Designing a minibinder against HDDC2

The target is the 5'-deoxynucleotidase HDDC2.

Target sequence: MADILKFMSLVGKLKSTKRTGWVYRGVKSPESVSDHMYRMAVMSFLLTGREQDTNINRDHCIKLALVHDMAECIVGDITPLDGVSKEEKHKREKQTMEYLTSLVGDEVGKEFMLLWQEYEAQETEEAKFVKDLDRFEMILQAHEYENSEGNSGTGWLQEFFDCTKDKFQHPIVKGWVEQLNKLRGQSKE

Starting binder: GLEEKEAEDLIEYYKARAWLEKLRKGLEFAENDGEYDEWEIDMLKAEIKITKRRIRELERRLRRYRQ

Folding the sequences together gives this model.
Amino acid sequence: MADILKFMSLVGKLKSTKRTGWVYRGVKSPESVSDHMYRMAVMSFLLTGREQDTNINRDHCIKLALVHDMAECIVGDITPLDGVSKEEKHKREKQTMEYLTSLVGDEVGKEFMLLWQEYEAQETEEAKFVKDLDRFEMILQAHEYENSEGNSGTGWLQEFFDCTKDKFQHPIVKGWVEQLNKLRGQSKE
Amino acid sequence: GLEEKEAEDLIEYYKARAWLEKLRKGLEFAENDGEYDEWEIDMLKAEIKITKRRIRELERRLRRYRQ
């Protein structure tokens, strides 16, 4: 039997689930998993001009962004620092998605499971785009922490930007990366 | 004052050393697992570099307090 209020309450825990990487760094107010997912969904709206000439469905990307980390409401944001294999991480997240989707109606539950599976497989253009958003949101957040922690212009987190500069696939996101690098003072490099 | 600043830097130094050790173990685990992707591995390597640089900065400051 569906238990919608239980589902809502569990997903609501994403608001207090901190992004693990930022917690380890001692950031005073680390973003939550839901903060991260929300900004990715907003970024999906920014597909402009070129999205009409591509195979990327913007509304589908919004759904992927809002579902891809949903299991973290129970299992948390698992990293290699937790000593959990990639296979075990996938297993825990899959079991969690099965549980969460059992709490809602069959149609919505199937939609959530298919979205999660699509993101995990990284085969569709939408899933690949949302992965770019996940990565871009992380480096944008790193830049914002540099500013809020009093490290503007010091290159405090520069190695994150150096190691990721060639990892973005979608032209729109590459453009955003270029703009971000310009804001960071490319002349210092 | 300076005594409080020195104590804060010493605490931060030991925190950074502990963090570096955790990062090194995490990187070793991820590399041995074989299923963590290049992005994830490179992010750990970047974090190690950042932490090493922070430790060197703290070491320089701590030496100055002793002069």
């Amino acid at each position: 039997m569906a238990d919608i209020l239980k589902f809502m309450s569990l997903v609501g825990k994403l608001k207090s689930t901190k992004r693990t990487g930022w917690v380890y760094r001692g950031v005073k107010s680390p973003e939550s998993v839901s903060d991260h997912m929300y900004r990715m969904a907003v970024m999906s709206f920014l597909l402009t001009g070129r999205e009409q000439d591509t195979n990327i469905n913007r509304d589908h990307c919004i759904k992927l962004a809002l579902v891809h980390d949903m299991a973290e409401c129970i299992v948390g944001d698992i990293t290699p620092l937790d000593g959990v294999s990639k296979e075990e991480k996938h297993k825990r997240e899959k079991q969690t998605m099965e549980y969460l989707t059992s709490l809602v109606g069959d149609e919505v539950g199937k939609e959530f499971m298919l979205l999660w599976q699509e993101y995990e497989a990284q085969e569709t253009e939408e899933a690949k785009f949302v992965k770019d958003l996940d990565r871009f949101e992380m480096i944008l957040q790193a830049h914002e922490y540099e500013n809020s922690e009093g490290n503007s212009g010091t290159g405090w987190l520069q190695e994150f930007f150096d190691c990721t500069k060639d990892k973005f696939q979608h032209p729109i996101v590459k453009g955003w990366v270029e703009q971000l690098n310009k804001l960071r003072g490319q002349s210092k490099e | 004052g300076l005594e409080e600043k020195e104590a804060e830097d010493l605490i931060e130094y030991y925190k950074a050393r502990a963090w570096l050790e955790k990062l090194r173990k995490g990187l070793e685990f991820a590399e041995n697992d074989g299923e963590y992707d290049e992005w994830e591995i490179d992010m750990l390597k970047a974090e190690i570099k950042i932490t090493k640089r922070r430790i060197r900065e703290l070491e320089r400051r701590l030496r100055r307090y002793r002069q």

All structures and binding outcomes here come from computed models of the complex, not from measurements.

1. The first round is Trp19Ile/Leu23Tyr/Asp33Glu. In binder helix 1, Trp19 touches target Tyr24 and Leu81, and Leu23 touches Leu81; loop residue Asp33 rests on target Ser85. Computed binding goes up, making this the working design. Ile19 keeps only Tyr24, while Tyr23 spans both Tyr24 and Leu81, perhaps taking over the aromatic role. Glu33 hardly reaches Ser85, and binder Gly34 gains a backbone hydrogen bond to target Lys86. No single swap can be credited.

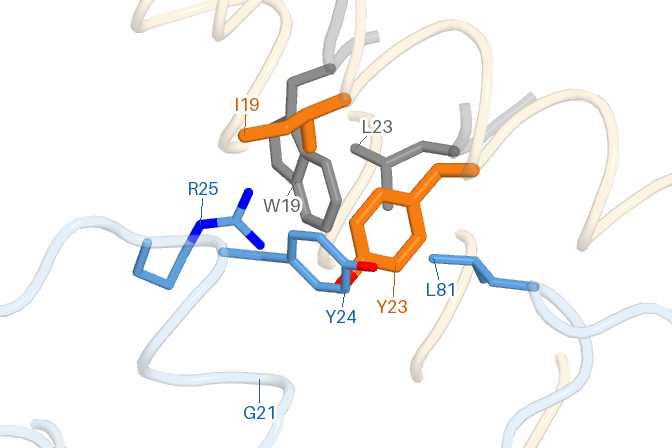
Trp19Ile/Leu23Tyr near target Tyr24, Arg25 and Leu81, with old side chains gray, new ones orange and target residues blue. Here and below, any dashes link polar atoms that lie close in one sampled model; only those that persist from model to model count as bonds in the text.

2. Phe29Leu changes a helix 1 residue lying against the target's Gly83, Val84 and Ser85 loop. The predicted effect is strongly negative, with no reliable docking, so Phe29 stays. A flat ring probably covers this stretch better than a smaller, branched side chain.

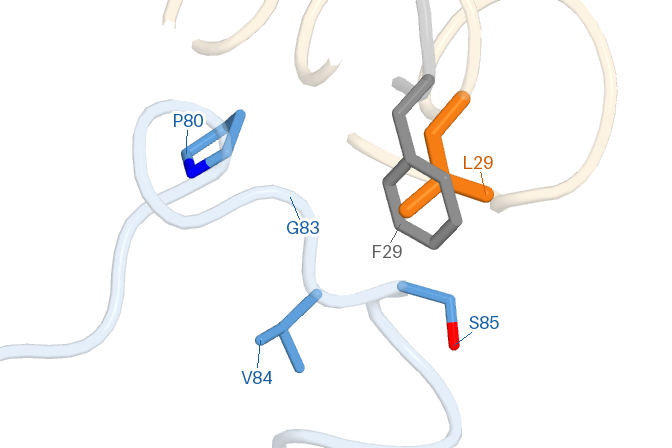
Phe29Leu beside target Pro80, Gly83, Val84 and Ser85.

3. Next comes Ala16His/Glu35Lys. Ala16 in helix 1 has no stable target contact, and Glu35 in the binder loop sits near the like charge of target Glu87. The pair comes out ahead in the prediction and is kept. His16 also stays off the target, Lys35 grazes target Lys86, and binder Tyr36 now packs against target Val84. Relief of charge repulsion is plausible, though neither swap is tested alone.

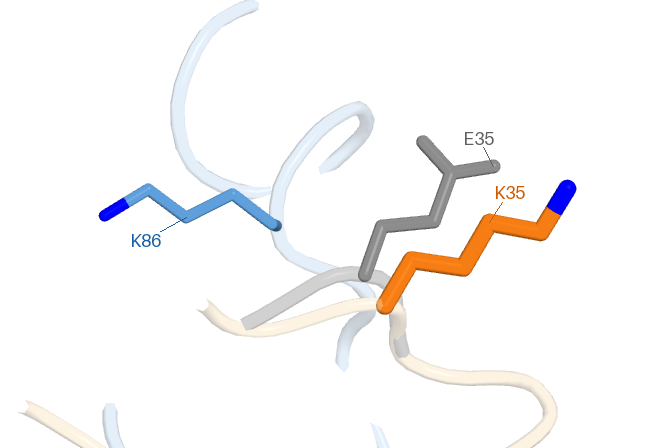
Glu35Lys next to target Lys86.

4. This round tries Tyr36Ile/Glu40Gln. Loop residue Tyr36 contacts target Pro80, Val84, Ser85 and Lys86 and hydrogen-bonds to the Val84 backbone; Glu40 in helix 2 forms a salt bridge with Lys86. Computed binding drops sharply, the placement becomes uncertain, and both swaps are discarded. Isoleucine lacks tyrosine's reach and hydroxyl, while glutamine lacks glutamate's charge, so either could contribute.

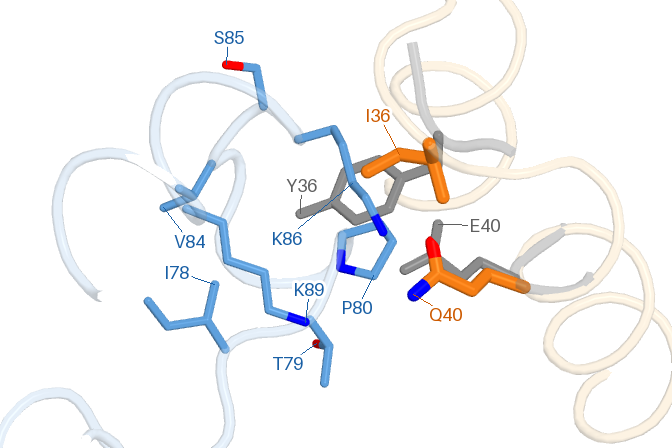
Tyr36Ile/Glu40Gln laid onto the earlier pose, near target Pro80, Val84, Ser85 and Lys86.

5. Phe29Tyr/Tyr36Asp/Glu38Asp alters both binder rings on the target's Val84 and Ser85, plus Glu38 in helix 2, which only brushes target Lys167. It is predicted to be highly deleterious and is dropped. With no trustworthy pose to inspect, the main suspect is Asp36, which puts a short, charged group where a broad ring was packed.

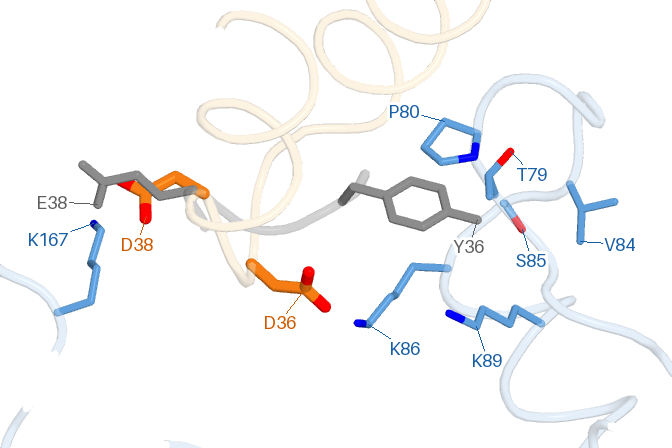
Tyr36Asp/Glu38Asp laid onto the earlier pose, with target Pro80, Val84, Lys86 and Lys167.

6. The swaps are Tyr23Val/Trp39Gln/Ala46Leu. Tyr23 covers target Tyr24 and Leu81. In helix 2, Trp39 lies against target Arg135, Cys163, Thr164 and Lys167, and Ala46 against Glu159 and Cys163. The variant falls far behind in the prediction and is set aside. It has no convincing docking; losing aromatic surface and crowding the position of a small alanine could both matter.

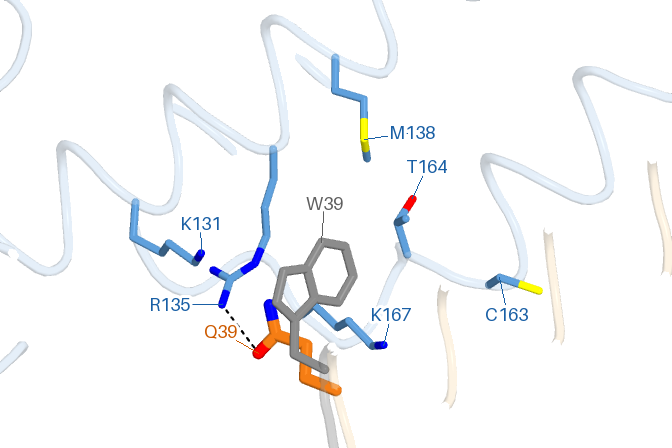
Trp39Gln among target Arg135, Met138, Cys163, Thr164 and Lys167.

7. Now consider Lys22Arg/Tyr36Ser/Glu40Arg. Lys22 in helix 1 hydrogen-bonds to target Tyr24 and touches Leu81, while binder Tyr36 and Glu40 both engage target Lys86. Computed binding goes down steeply, leaving the working design unchanged. The model cannot settle on a placement. Serine likely leaves the ring's space empty, and Arg40 would bring a positive charge toward Lys86.

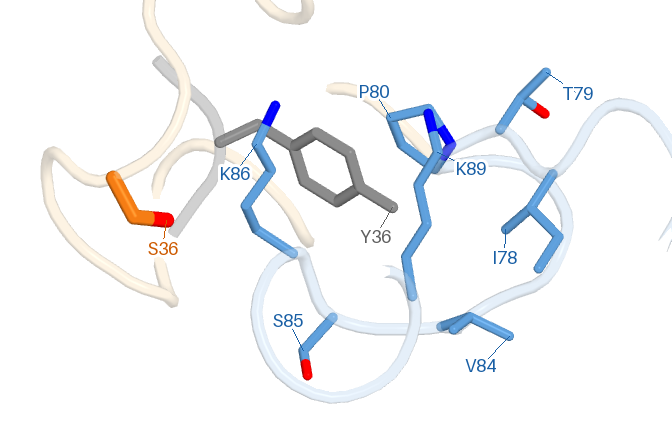
Tyr36Ser laid onto the earlier pose, facing target Pro80, Val84, Ser85 and Lys86.

8. Arg54Tyr changes a helix 2 residue with no lasting target contact. It is predicted to be neutral and is not adopted. Tyrosine finds no partner either, which probably explains why such different chemistry matters so little.

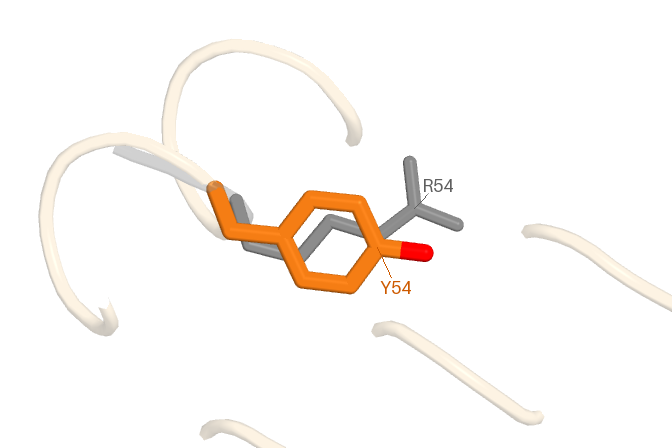
Arg54Tyr, with no target residue close enough to draw.

9. The next set is Phe29Tyr/Asp37Gly/Arg53Gly. Phe29 covers the target's Gly83 loop, and binder loop residue Asp37 skims target Lys86. Arg53 in helix 2 hydrogen-bonds to the backbone of target Gly155 and Trp156 and pairs with Glu159. The predicted effect is negative, so nothing is kept. Tyr29 preserves the packing and adds hydrogen bonds to the Gly83 and Ser85 backbone, and Gly37 still skims Lys86. Gly53 loses its target contacts, making it the likeliest cause; glycine also tends to destabilize helices.

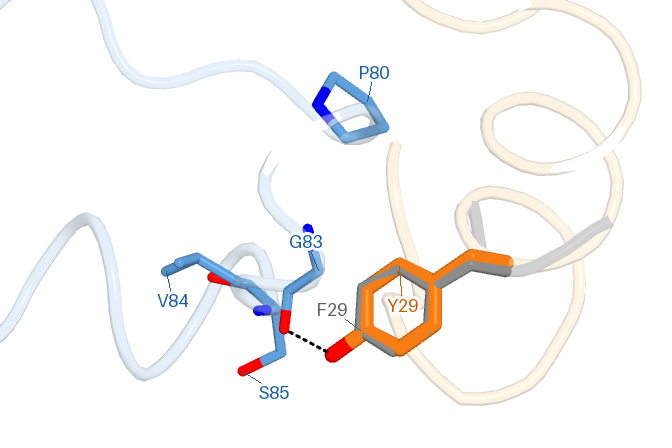
Phe29Tyr against target Pro80, Gly83, Val84 and Ser85.

10. Gly34Ser/Trp39Tyr changes the loop glycine whose backbone bonds to target Lys86 and the tryptophan beside target Arg135 and Cys163. Computed binding goes down, and the original residues remain. Ser34 loses the hydrogen bond, perhaps because the loop needs glycine's backbone freedom. The smaller Tyr39 keeps target Arg135, Thr164 and Lys167 but misses Cys163. Either loss could be responsible.

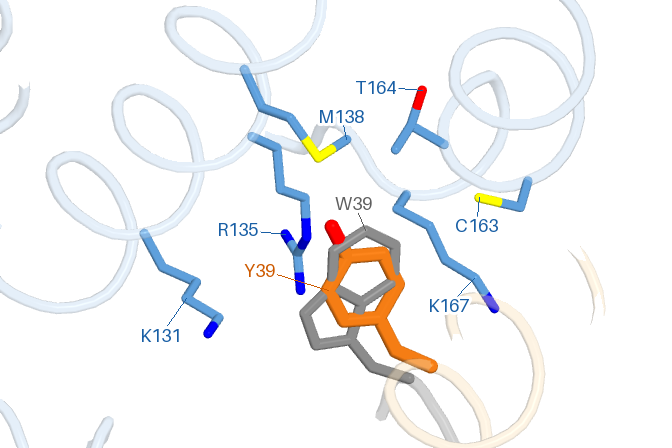
Trp39Tyr near target Arg135, Cys163, Thr164 and Lys167.

11. This round combines Ala30His/Glu47Gln/Arg53Tyr. Ala30 in helix 1 sits against target Pro80. In helix 2, Glu47 pairs with target Arg25 and touches Phe160, while Arg53 pairs with target Glu159. The combination is predicted to be severely deleterious and is rejected. No dependable complex emerges, possibly because charge pairing is removed at both helix 2 sites while histidine crowds Pro80.

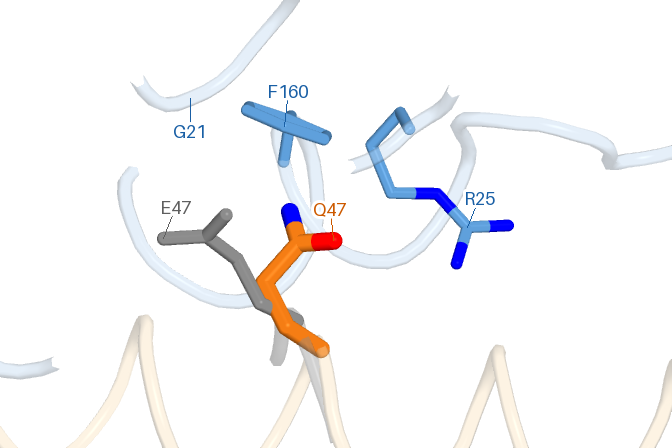
Glu47Gln with target Gly21, Arg25 and Phe160.

12. Arg53Lys is tried alone, at the residue bridging target Glu159 and the Gly155 and Trp156 backbone. It is predicted to be beneficial and joins the working design. Lysine retains the salt bridge and hydrogen bonds and also packs against Glu159, while binder Glu47 gains packing with target Arg25. The site seems to suit a positive charge, with the slimmer lysine perhaps fitting more closely.

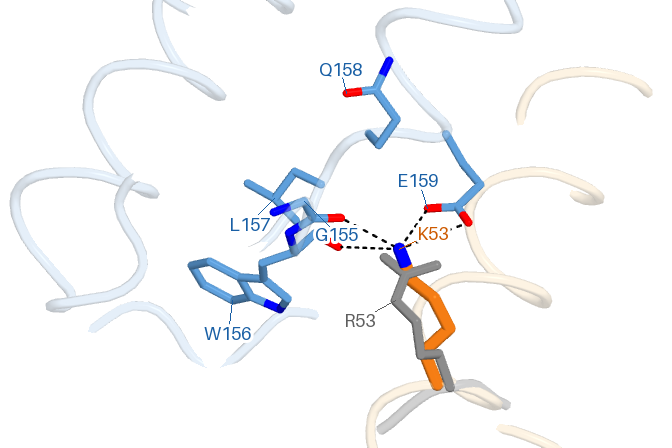
Arg53Lys beside target Gly155, Trp156 and Glu159.

13. Glu40Ser/Met43Leu acts on helix 2, where Glu40 pairs with target Lys86 and Met43 contacts target Met138 and Phe160. The predicted effect is positive, and both swaps carry forward. Ser40 has no stable target contact, and Leu43 keeps methionine's hydrophobic partners. Leucine's lower flexibility might help, but the contacts do not explain the gain. The Glu40 salt bridge appears dispensable, which shifts suspicion in rounds 4 and 7 toward Tyr36.

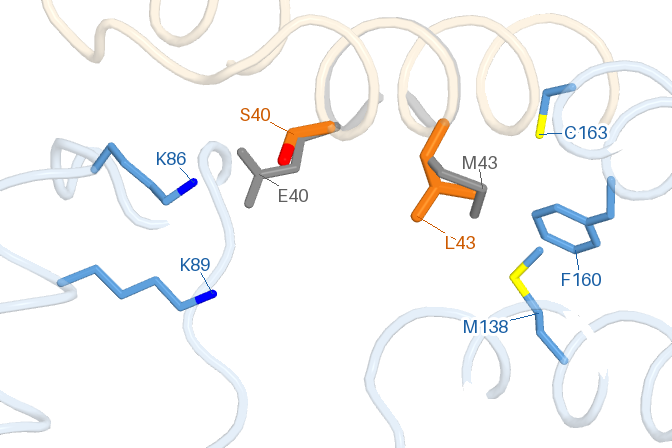
Glu40Ser/Met43Leu with target Lys86, Met138 and Phe160.

14. Here the swaps are Tyr36Trp/Lys53Ile. Tyr36 packs against target Pro80, Ser85 and Lys86 and bonds to the Val84 backbone; Lys53 engages target Gly155 and Glu159. The variant comes out behind in the prediction and is not retained. Trp36 keeps tyrosine's contacts and also reaches target Ile78, Thr79 and Lys89, whereas Ile53 loses touch with the target. The missing charge is the likelier cause, consistent with round 9.

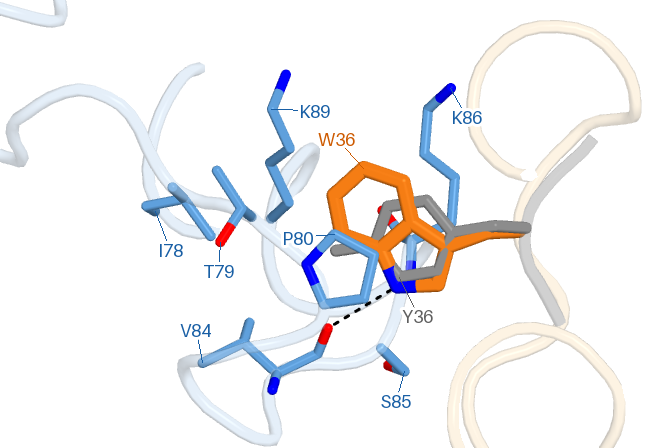
Tyr36Trp among target Ile78, Thr79, Pro80, Val84, Lys86 and Lys89.

15. Ile19Thr/Tyr36Ile changes the helix 1 contact with target Tyr24 and the ring between target Pro80 and Lys86. Computed binding falls heavily, so both are discarded. Docking is unreliable, as in every variant with a nonaromatic residue at binder position 36. That pattern implicates the ring, although the smaller, more polar Thr19 may contribute.

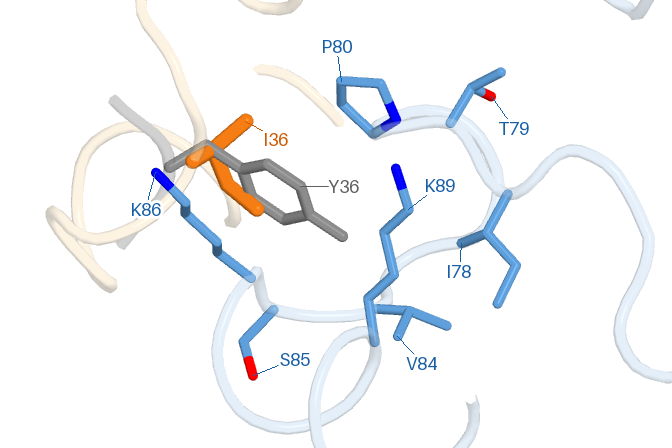
Tyr36Ile near target Pro80, Val84, Ser85 and Lys86.

16. Trp39Phe/Ile50Lys/Thr51Gln lies wholly in helix 2. Trp39 occupies the target's Arg135 and Cys163 patch, Ile50 contacts target Arg25, Leu157, Glu159 and Phe160, and Thr51 hydrogen-bonds to Arg25. The predicted effect is strongly negative, with no credible pose, and the working design stands. Lys50 would put a charge against hydrophobic residues and near Arg25, a plausible cause, though the other swaps cannot be cleared.

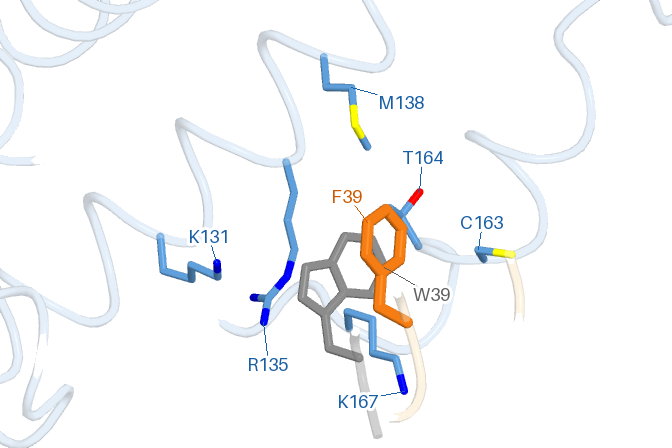
Trp39Phe beside target Arg135, Cys163, Thr164 and Lys167.

The best design comes from round 13 and carries Ala16His/Trp19Ile/Leu23Tyr/Asp33Glu/Glu35Lys/Glu40Ser/Met43Leu/Arg53Lys. Its predicted binding is far better than the starting binder's, and its interface is modelled with confidence.

Final binder: GLEEKEAEDLIEYYKHRAILEKYRKGLEFAENEGKYDEWSIDLLKAEIKITKKRIRELERRLRRYRQ

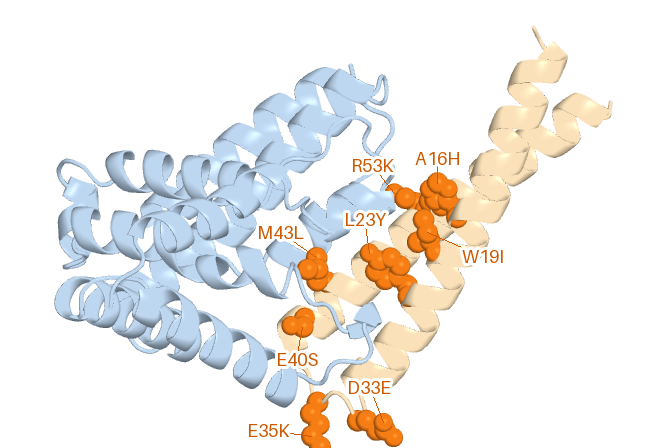
The final complex, with the target pale blue, the binder pale orange and side chains changed from the start as orange spheres.

The predictions favor aromatic rings at binder positions 29 and 36, covering the target from Pro80 to Lys86, with Gly34 supplying a backbone hydrogen bond. They also favor Ile19 with Tyr23 against target Tyr24 and Leu81. Along helix 2, the preferred set is Trp39 near target Arg135 and Cys163, hydrophobic Leu43 and Ile50 against Phe160, acidic Glu47 opposite Arg25, and a positive residue at 53, preferably lysine, opposite Glu159.

The models argue against nonaromatic residues at binder positions 29 and 36, an uncharged residue at 53, and an acid at 35 near target Glu87. Smaller residues at 39, bulk at 30 or 46, and a charge at 50 also look risky. Only the preferences for phenylalanine over leucine at 29 and lysine over arginine at 53 rest on single swaps; the others are inferred from combinations.